Mutations in a nanobody designed against a MerR family protein

The starting design is a 126-residue nanobody modelled against a MerR HTH family regulatory protein from Desulfofustis glycolicus. It sits with CDR1 on a target helix, CDR3 along an acidic target loop and CDR2 beside that loop.

Target: MKRYELIVDERRLLTIEELGRLVDVHPDLLQRFVVYGLIDPEIDKPCLLFADRAIVRIRKIQRLRGDLGLNLAGCGVVLDLLDRIDDLEREIHYLRSVF

Starting design: QVQLVESGGGLVQAGGSLRLSCAASGRTFRIRSTGWFRQAQGKEREFVATINLSDGSTYYTNSVKGRFTISRDDATNTVYLQMNSLKPEDTAIYYCAASTSERGGGVSFGRYANYWGQGTQVTVSS

The predicted pose of the binder on its target:
């Protein structure tokens, strides 16, 4: 049986099919998440492999779609804004630790 | 603002070893991943290795697996590339790059790398 574990810590990478089973999302939809830039693979050849942190991100995407009715482009905008908020919070913590 | 300074490049005989260093300064708390790219004359820049600074996971391009090791020293904000069993094909300018994004591990690192060093030449003679 093929294991999609690579390099030093191979136990943490998931195929798109394994990921789909874990988050209950069809692989075709996950492929669209990749195309829309909502999730990123760790390895792309010979096939797409993902770190387990993608599970949390996919669940967030699905909540945005279900709770707010966002299309994939809308999910992208919201996720970008949340990332920006995280960056700003880190800057604030840094500034407080220096001054 | 983050600044990256590479060092350790040079001329080495095939089969030899070099260790490249990438020292980060400035707002280093923003850095999530650090990695190395290389560009041989006349070729496109290619990914070599990356390390995620949160969990320590590493990824390598196939041509360097088993020969190169990326590592870090958090006390000095420095990432290293230990290059063993060097081949003439490894001759290139090696660039250190850093990403401040939670995204972009592994092969996706280059899409999110937003700080780059000036590069250091590595030449492997036959």
């Amino acid at each position: 049986m093929k294991r999609y574990e690579l390099i030093v810590d191979e136990r943490r990478l998931l195929t798109i099919e394994e990921l789909g089973r874990l988050v209950d999302v069809h692989p075709d939809l996950l492929q669209r998440f990749v195309v829309y830039g909502l999730i990123d693979p760790e390895i792309d050849k010979p096939c797409l492999l993902f770190a387990d942190r993608a599970i949390v991100r996919i669940r967030k995407i699905q909540r945005l779609r279900g709770d707010l009715g966002l299309n994939l482009a809308g999910c992208g905008v919201v996720l970008d804004l949340l990332d920006r908020i995280d960056d700003l919070e880190r800057e604030i913590h840094y500034l407080r630790s220096v001054f | 603002q983050v600044q990256l300074v590479e060092s350790g490049g040079g001329l080495v005989q095939a089969g030899g070893s070099l260790r490249l260093s990438c020292a980060a300064s400035g707002r280093t708390f923003r850095i999530r991943s650090t990695g190395w790219f290389r560009q041989a004359q006349g070729k496109e820049r290619e990914f070599v290795a990356t390390i995620n600074l949160s969990d320590g996971s590493t990824y390598y391009t196939n041509s360097v697996k088993g020969r190169f090791t990326i590592s870090r020293d958090d006390a000095t904000n420095t990432v290293y590339l230990q290059m063993n069993s060097l081949k003439p094909e490894d001759t290139a300018i090696y660039y250190c790059a850093a990403s401040t994004s939670e995204r972009g591990g592994g092969v996706s690192f280059g899409r999110y790398a937003n700080y780059w060093g000036q590069g250091t030449q590595v030449t492997v003679s036959s």

Numbering is sequential along each chain, with no antibody scheme applied. In CDR1, Arg27 forms a salt bridge with target Glu91, and Phe29 rests against target Glu91 and Tyr94. In CDR3, Arg103, Arg111 and Tyr112 converge on target Asp40, while Val107 pairs its backbone with that of target Glu42. All structures and binding outcomes here are computed, with no experiment behind them.

The first candidate carries p.Gly105Ala in CDR3, where glycine grazes target Pro41, Glu42 and Arg53. The variant is predicted to outperform the start and becomes the working design. Alanine makes the same light contacts, and binder Gly106 loses a backbone hydrogen bond to target Glu42. The contacts do not explain the gain, though alanine may stiffen the loop.

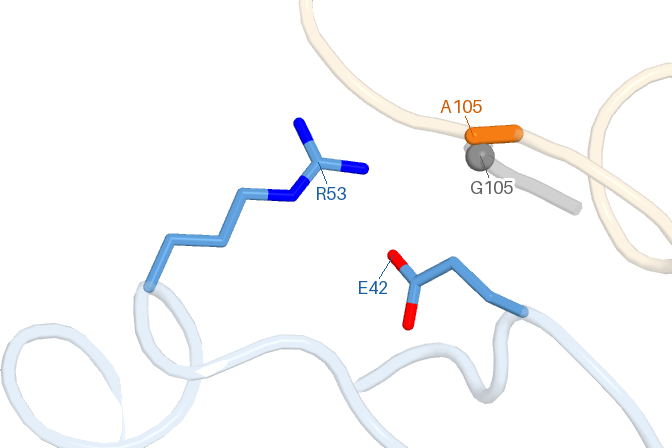
p.Gly105Ala near target Glu42 and Arg53, with the old residue gray, the new one orange and target residues blue. Dashes in these pictures mark polar contacts in a single prediction; a bond that most other predictions lack is treated as absent in the text.

Next come p.Arg32Tyr, p.Ser101Thr, p.Glu102Lys and p.Phe109Leu. Binder Arg32 presses against the like-charged target Arg90, Glu102 bonds with target Arg53 and Arg90, and the other two lack steady contacts. The set helps predicted binding, and all four are kept. Tyr32 lies against target Arg90, Thr101 and Lys102 make only faint contact, and binder Arg30 gains a salt bridge to target Glu91 as Arg111 loses its bridge to target Asp40. Relief of repulsion may contribute, but no mutation is isolated.

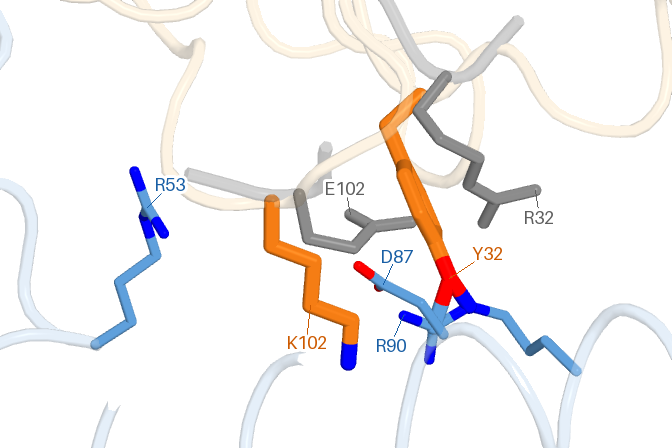
p.Glu102Lys and p.Arg32Tyr with target Arg53, Asp87 and Arg90.

The following candidate combines p.Ser33Thr with the reversions p.Lys102Glu, p.Ala105Gly and p.Leu109Phe. Of the old residues, only Lys102 and Ala105 brush the target. Predicted binding strength shrinks sharply, and the set is dropped. Glu102 does not recover its bridge to target Arg90, yet contacts appear elsewhere, leaving the loss unexplained. Giving up Ala105 may be part of it.

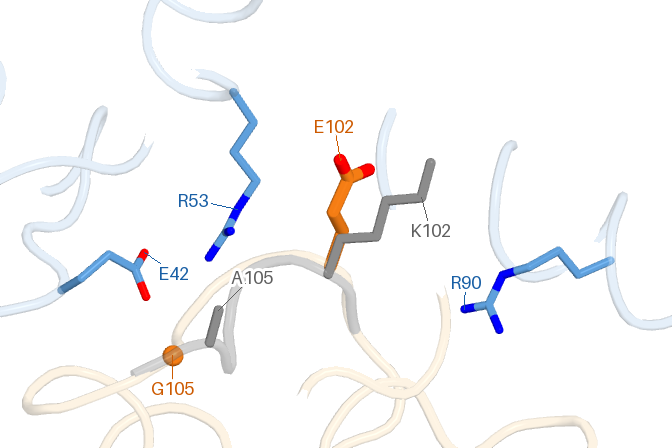
p.Ala105Gly and p.Lys102Glu with target Glu42, Arg53 and Arg90.

In CDR3, p.Arg111His replaces an arginine that now only skims target Gly37 and Asp40. It seems strongly unfavorable to modelled binding and is discarded. The variant cannot be placed reliably on the target. Arginine's reach and positive charge may matter near this acidic loop even without a steady salt bridge.

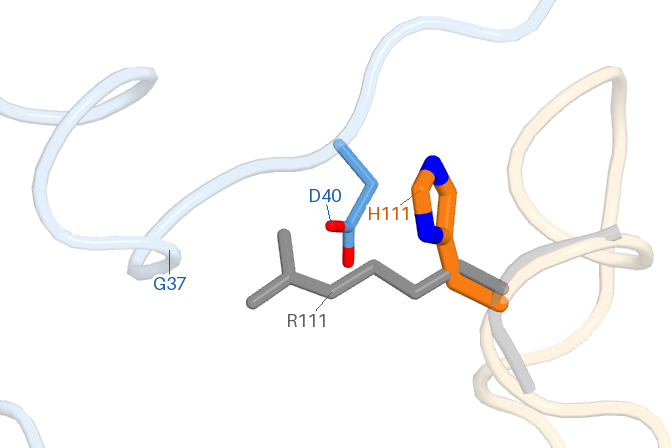
p.Arg111His laid onto the earlier pose, near target Gly37 and Asp40.

The mutation p.Arg103Lys alters a CDR3 residue that bridges target Asp40 and Asp80 and hydrogen-bonds to the backbone of target Gly37. Predicted binding goes down, so arginine stays. Lysine retains the links to target Gly37 and Asp80 but loses Asp40, probably because one amine cannot span as many partners as arginine's broad guanidinium group.

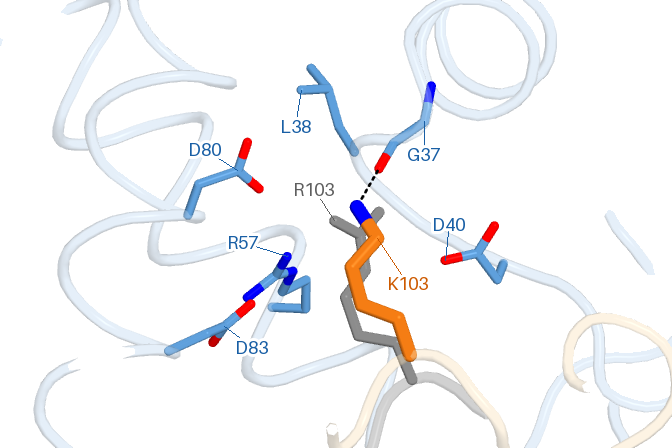
p.Arg103Lys among target Gly37, Asp40, Arg57 and Asp80.

In CDR1, p.Phe29Leu replaces the ring lying against target Glu91 and Tyr94. For predicted binding it is detrimental, and it is not kept. Leucine only just reaches target Tyr94, suggesting that the larger, flat ring covers this helix surface better.

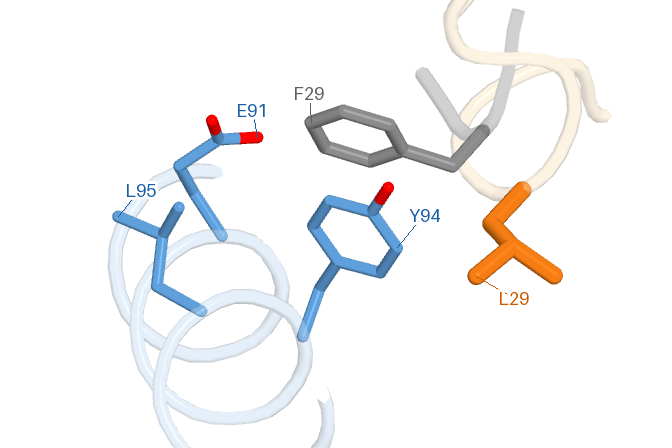
p.Phe29Leu beside target Glu91, Tyr94 and Leu95.

Nearby, p.Tyr32Thr shortens the side chain resting on target Arg90. The variant is expected roughly to match the working design, which stays unchanged. Threonine hardly meets that arginine, but binder Thr100 gains a backbone hydrogen bond to it, perhaps offsetting the lost packing.

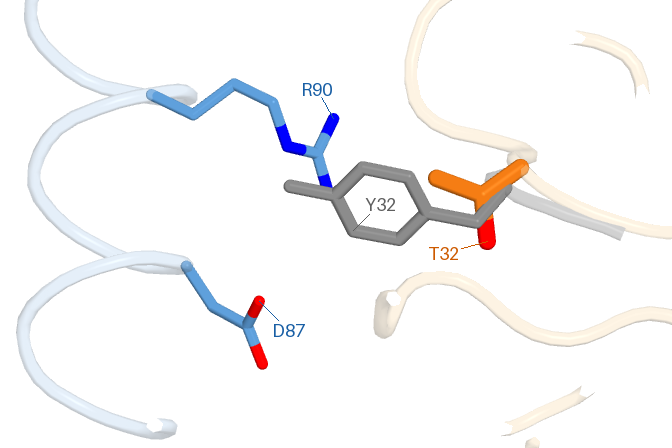
p.Tyr32Thr with target Asp87 and Arg90.

The mutation p.Asn114Asp adds a negative charge at a CDR3 position with no lasting target contact. It is predicted to be about binding-neutral and is left out. Aspartate finds no partner either, which probably explains the indifference.

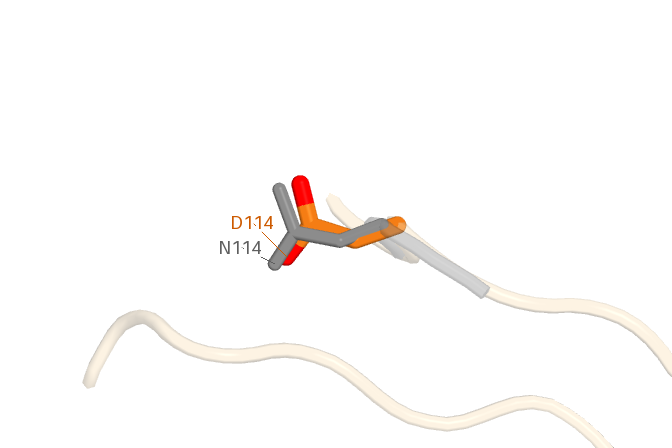
p.Asn114Asp, with no target residue close enough to draw.

In CDR2, p.Tyr59Phe removes the hydroxyl from a ring set against target Leu13 and Glu42. It appears unfavorable to computed binding, so tyrosine remains. Phenylalanine keeps both contacts, but binder Asp55 loses a salt bridge to target Arg11, and binder Tyr32 its packing against target Arg90. The hydroxyl may help seat the nanobody.

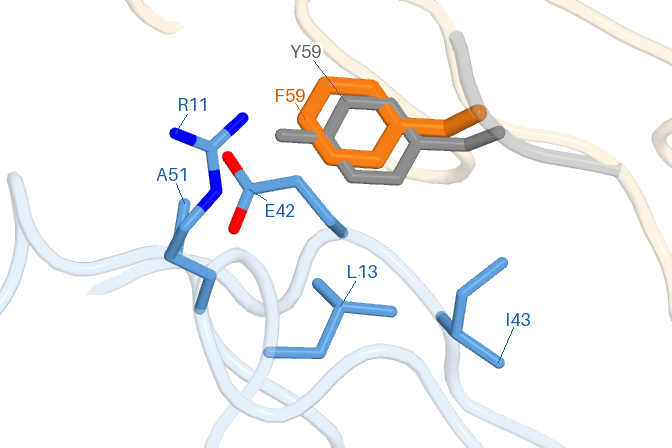
p.Tyr59Phe near target Arg11, Leu13 and Glu42.

Now p.Ser33Thr comes alone, at a CDR1 position without steady target contact. Predicted binding goes up, and the mutation joins the working design. Threonine has no steady contact either, so any effect is presumably indirect, perhaps on loop shape. The earlier loss in its company thus probably involves the reversions.

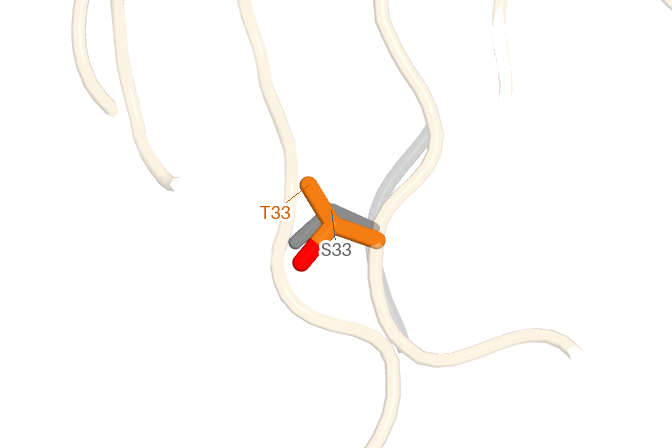
p.Ser33Thr, with no target residue within drawing range.

Another candidate combines p.Phe29Leu, p.Arg30Ser, p.Thr101Arg and p.Lys102Ser. Binder Phe29 contacts target Arg90, Glu91 and Tyr94, Arg30 bridges to target Glu91, and the other two brush target Asp87. The set is roughly neutral for predicted binding and is not adopted. Leu29 keeps only target Tyr94, but Ser102 hydrogen-bonds to target Asp87, and the binder backbone at Ser30 and Thr100 to target Arg90. These bonds may balance the lost contacts.

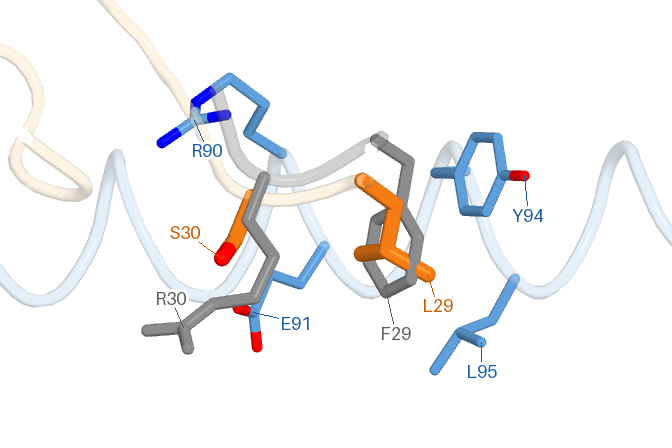
p.Phe29Leu and p.Arg30Ser with target Arg90, Glu91 and Tyr94.

With p.Arg111Val, a short hydrophobic side chain replaces the arginine, now lightly touching target Val34 and Gly37. The working design is predicted to remain by far the better binder. No dependable pose emerges. Like histidine, valine lacks arginine's length and full charge, either of which may be needed.

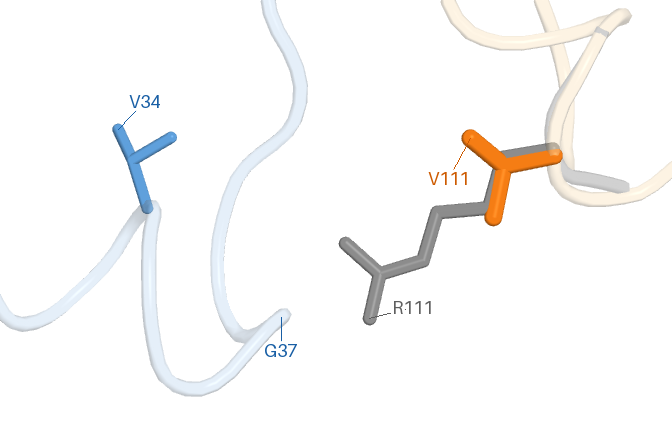
p.Arg111Val laid onto the earlier pose, near target Val34 and Gly37.

The mutation p.Tyr59Arg puts a charged chain in place of the ring against target Leu13 and Glu42. It greatly hinders modelled binding and is dropped. The variant's placement is uncertain, but the patch seems to prefer aromatic packing to a possible charge pair.

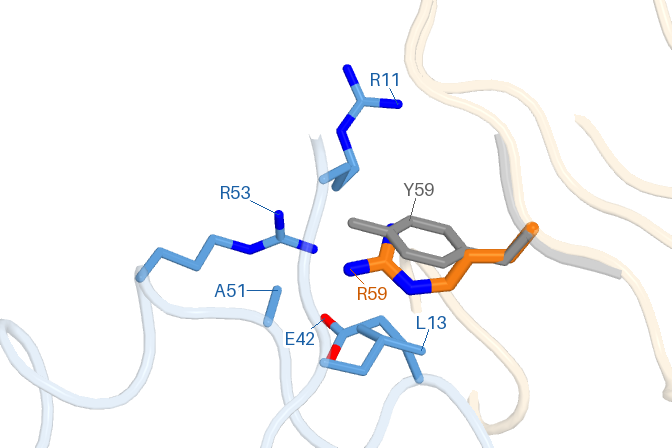
p.Tyr59Arg laid onto the earlier pose, near target Arg11, Leu13 and Glu42.

Next are p.Ile31Tyr, p.Tyr59Phe, p.Thr100Val and p.Lys102Leu. Binder Tyr59 leans on target Leu13 and Glu42, while the others skim the target helix around Asp87 and Arg90. Computed binding strength falls steeply, and none is kept. With no reliable pose, the loss cannot be apportioned, although p.Tyr59Phe is already unfavorable alone.

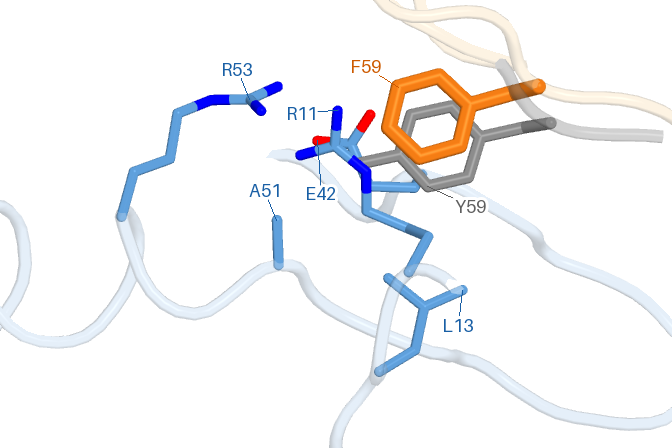
p.Tyr59Phe with target Leu13, Glu42 and Arg53.

Another set comprises p.Phe29Tyr, p.Tyr32Met, p.Arg103Ile and p.Ser108Asn. The old rings rest on the target helix, Arg103 bridges target Asp40 and Asp80, and Ser108 hydrogen-bonds to the backbone of target Pro41. The set looks highly unfavorable to predicted binding and is discarded. No trustworthy pose results. Isoleucine's inability to form salt bridges is one plausible cause.

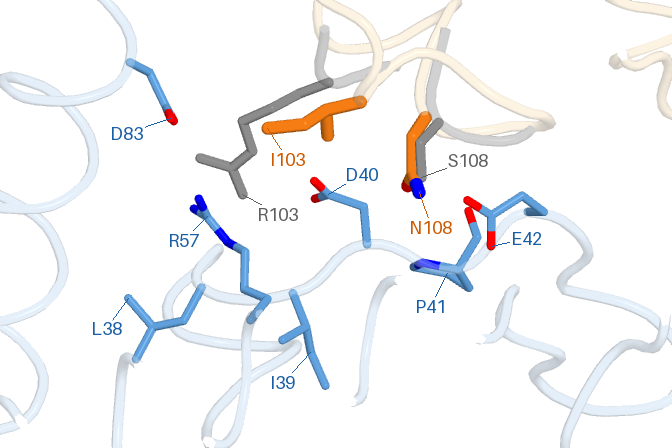
p.Arg103Ile and p.Ser108Asn laid onto the earlier pose, near target Asp40, Pro41 and Arg57.

In CDR1, p.Arg30Tyr replaces the arginine salt-bridged to target Glu91. Predicted binding stays about level, and arginine is retained. Tyrosine lies against the same glutamate and hydrogen-bonds to it, apparently a fair exchange for the charge pair.

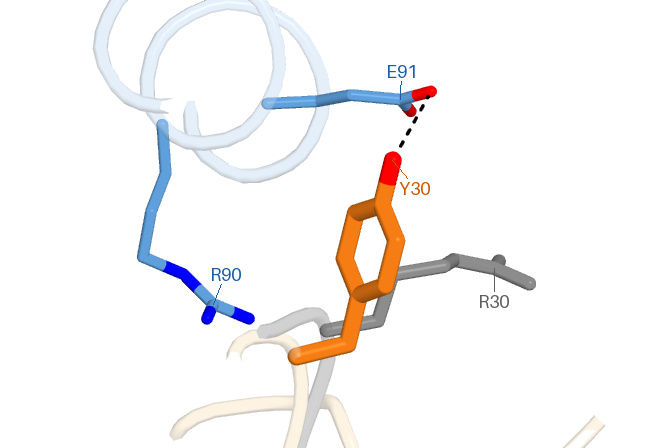
p.Arg30Tyr beside target Arg90 and Glu91.

A further candidate carries p.Tyr32Arg, p.Tyr59Pro, p.Arg111Ser and p.Tyr112Trp. Binder Tyr32 meets target Arg90, Tyr59 meets target Leu13 and Glu42, Arg111 grazes target Val34 and Gly37, and Tyr112 hydrogen-bonds to target Asp40. The set is severely detrimental to predicted binding and is dropped. Its pose is unresolved, though losing Tyr59 and Arg111, each sensitive alone, probably contributes.

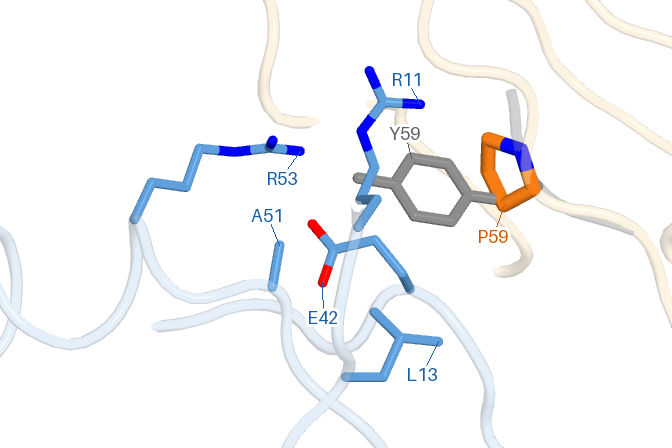
p.Tyr59Pro laid onto the earlier pose, near target Leu13 and Glu42.

The mutations p.Phe29Leu, p.Ile31Trp, p.Arg103Gln and p.Arg111Phe come together. The first two alter residues touching the target helix, and the others replace the arginines beside target Gly37. The working design is expected to bind far better, so it stands. The variant has no convincing placement. Removing positive charge near the acidic loop is a likely factor, although it is not isolated here.

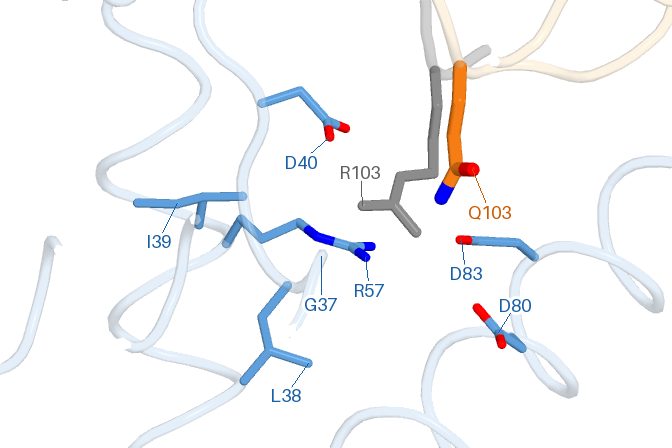
p.Arg103Gln laid onto the earlier pose, among target Gly37, Asp40 and Asp80.

The best design overall carries p.Arg32Tyr, p.Ser33Thr, p.Ser101Thr, p.Glu102Lys, p.Gly105Ala and p.Phe109Leu. It is predicted to bind far better than the start, with moderate confidence in the modelled interface.

Final design: QVQLVESGGGLVQAGGSLRLSCAASGRTFRIYTTGWFRQAQGKEREFVATINLSDGSTYYTNSVKGRFTISRDDATNTVYLQMNSLKPEDTAIYYCAASTTKRGAGVSLGRYANYWGQGTQVTVSS

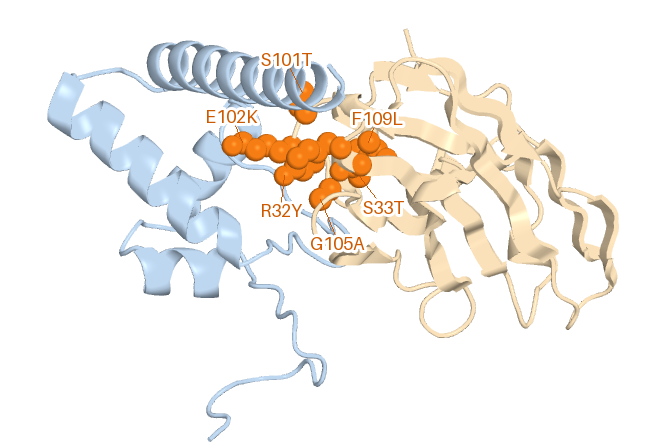
The final complex, with the target pale blue, the binder pale orange and side chains that differ from the start as orange spheres.

The predictions favor a binder that holds both the target's acidic loop and its helix. At the loop, binder position 103 is best served by arginine spanning target Asp40 and Asp80, and position 111 by arginine despite its light contact. Binder Val107, Ser108 and Tyr112 add hydrogen bonds along target Asp40 to Glu42, though none is tested alone. Position 59 favors tyrosine, hydroxyl included, against target Leu13 and Glu42.

On the helix, the predictions favor binder Phe29 against target Glu91 and Tyr94, while accepting arginine or tyrosine at position 30 and tyrosine or threonine at 32. Binder Ala105 and Thr33 each help without adding contacts, possibly by shaping their loops. The changes to avoid are replacing binder Arg103, Arg111 or Tyr59, even conservatively, and shrinking Phe29 without compensating contacts.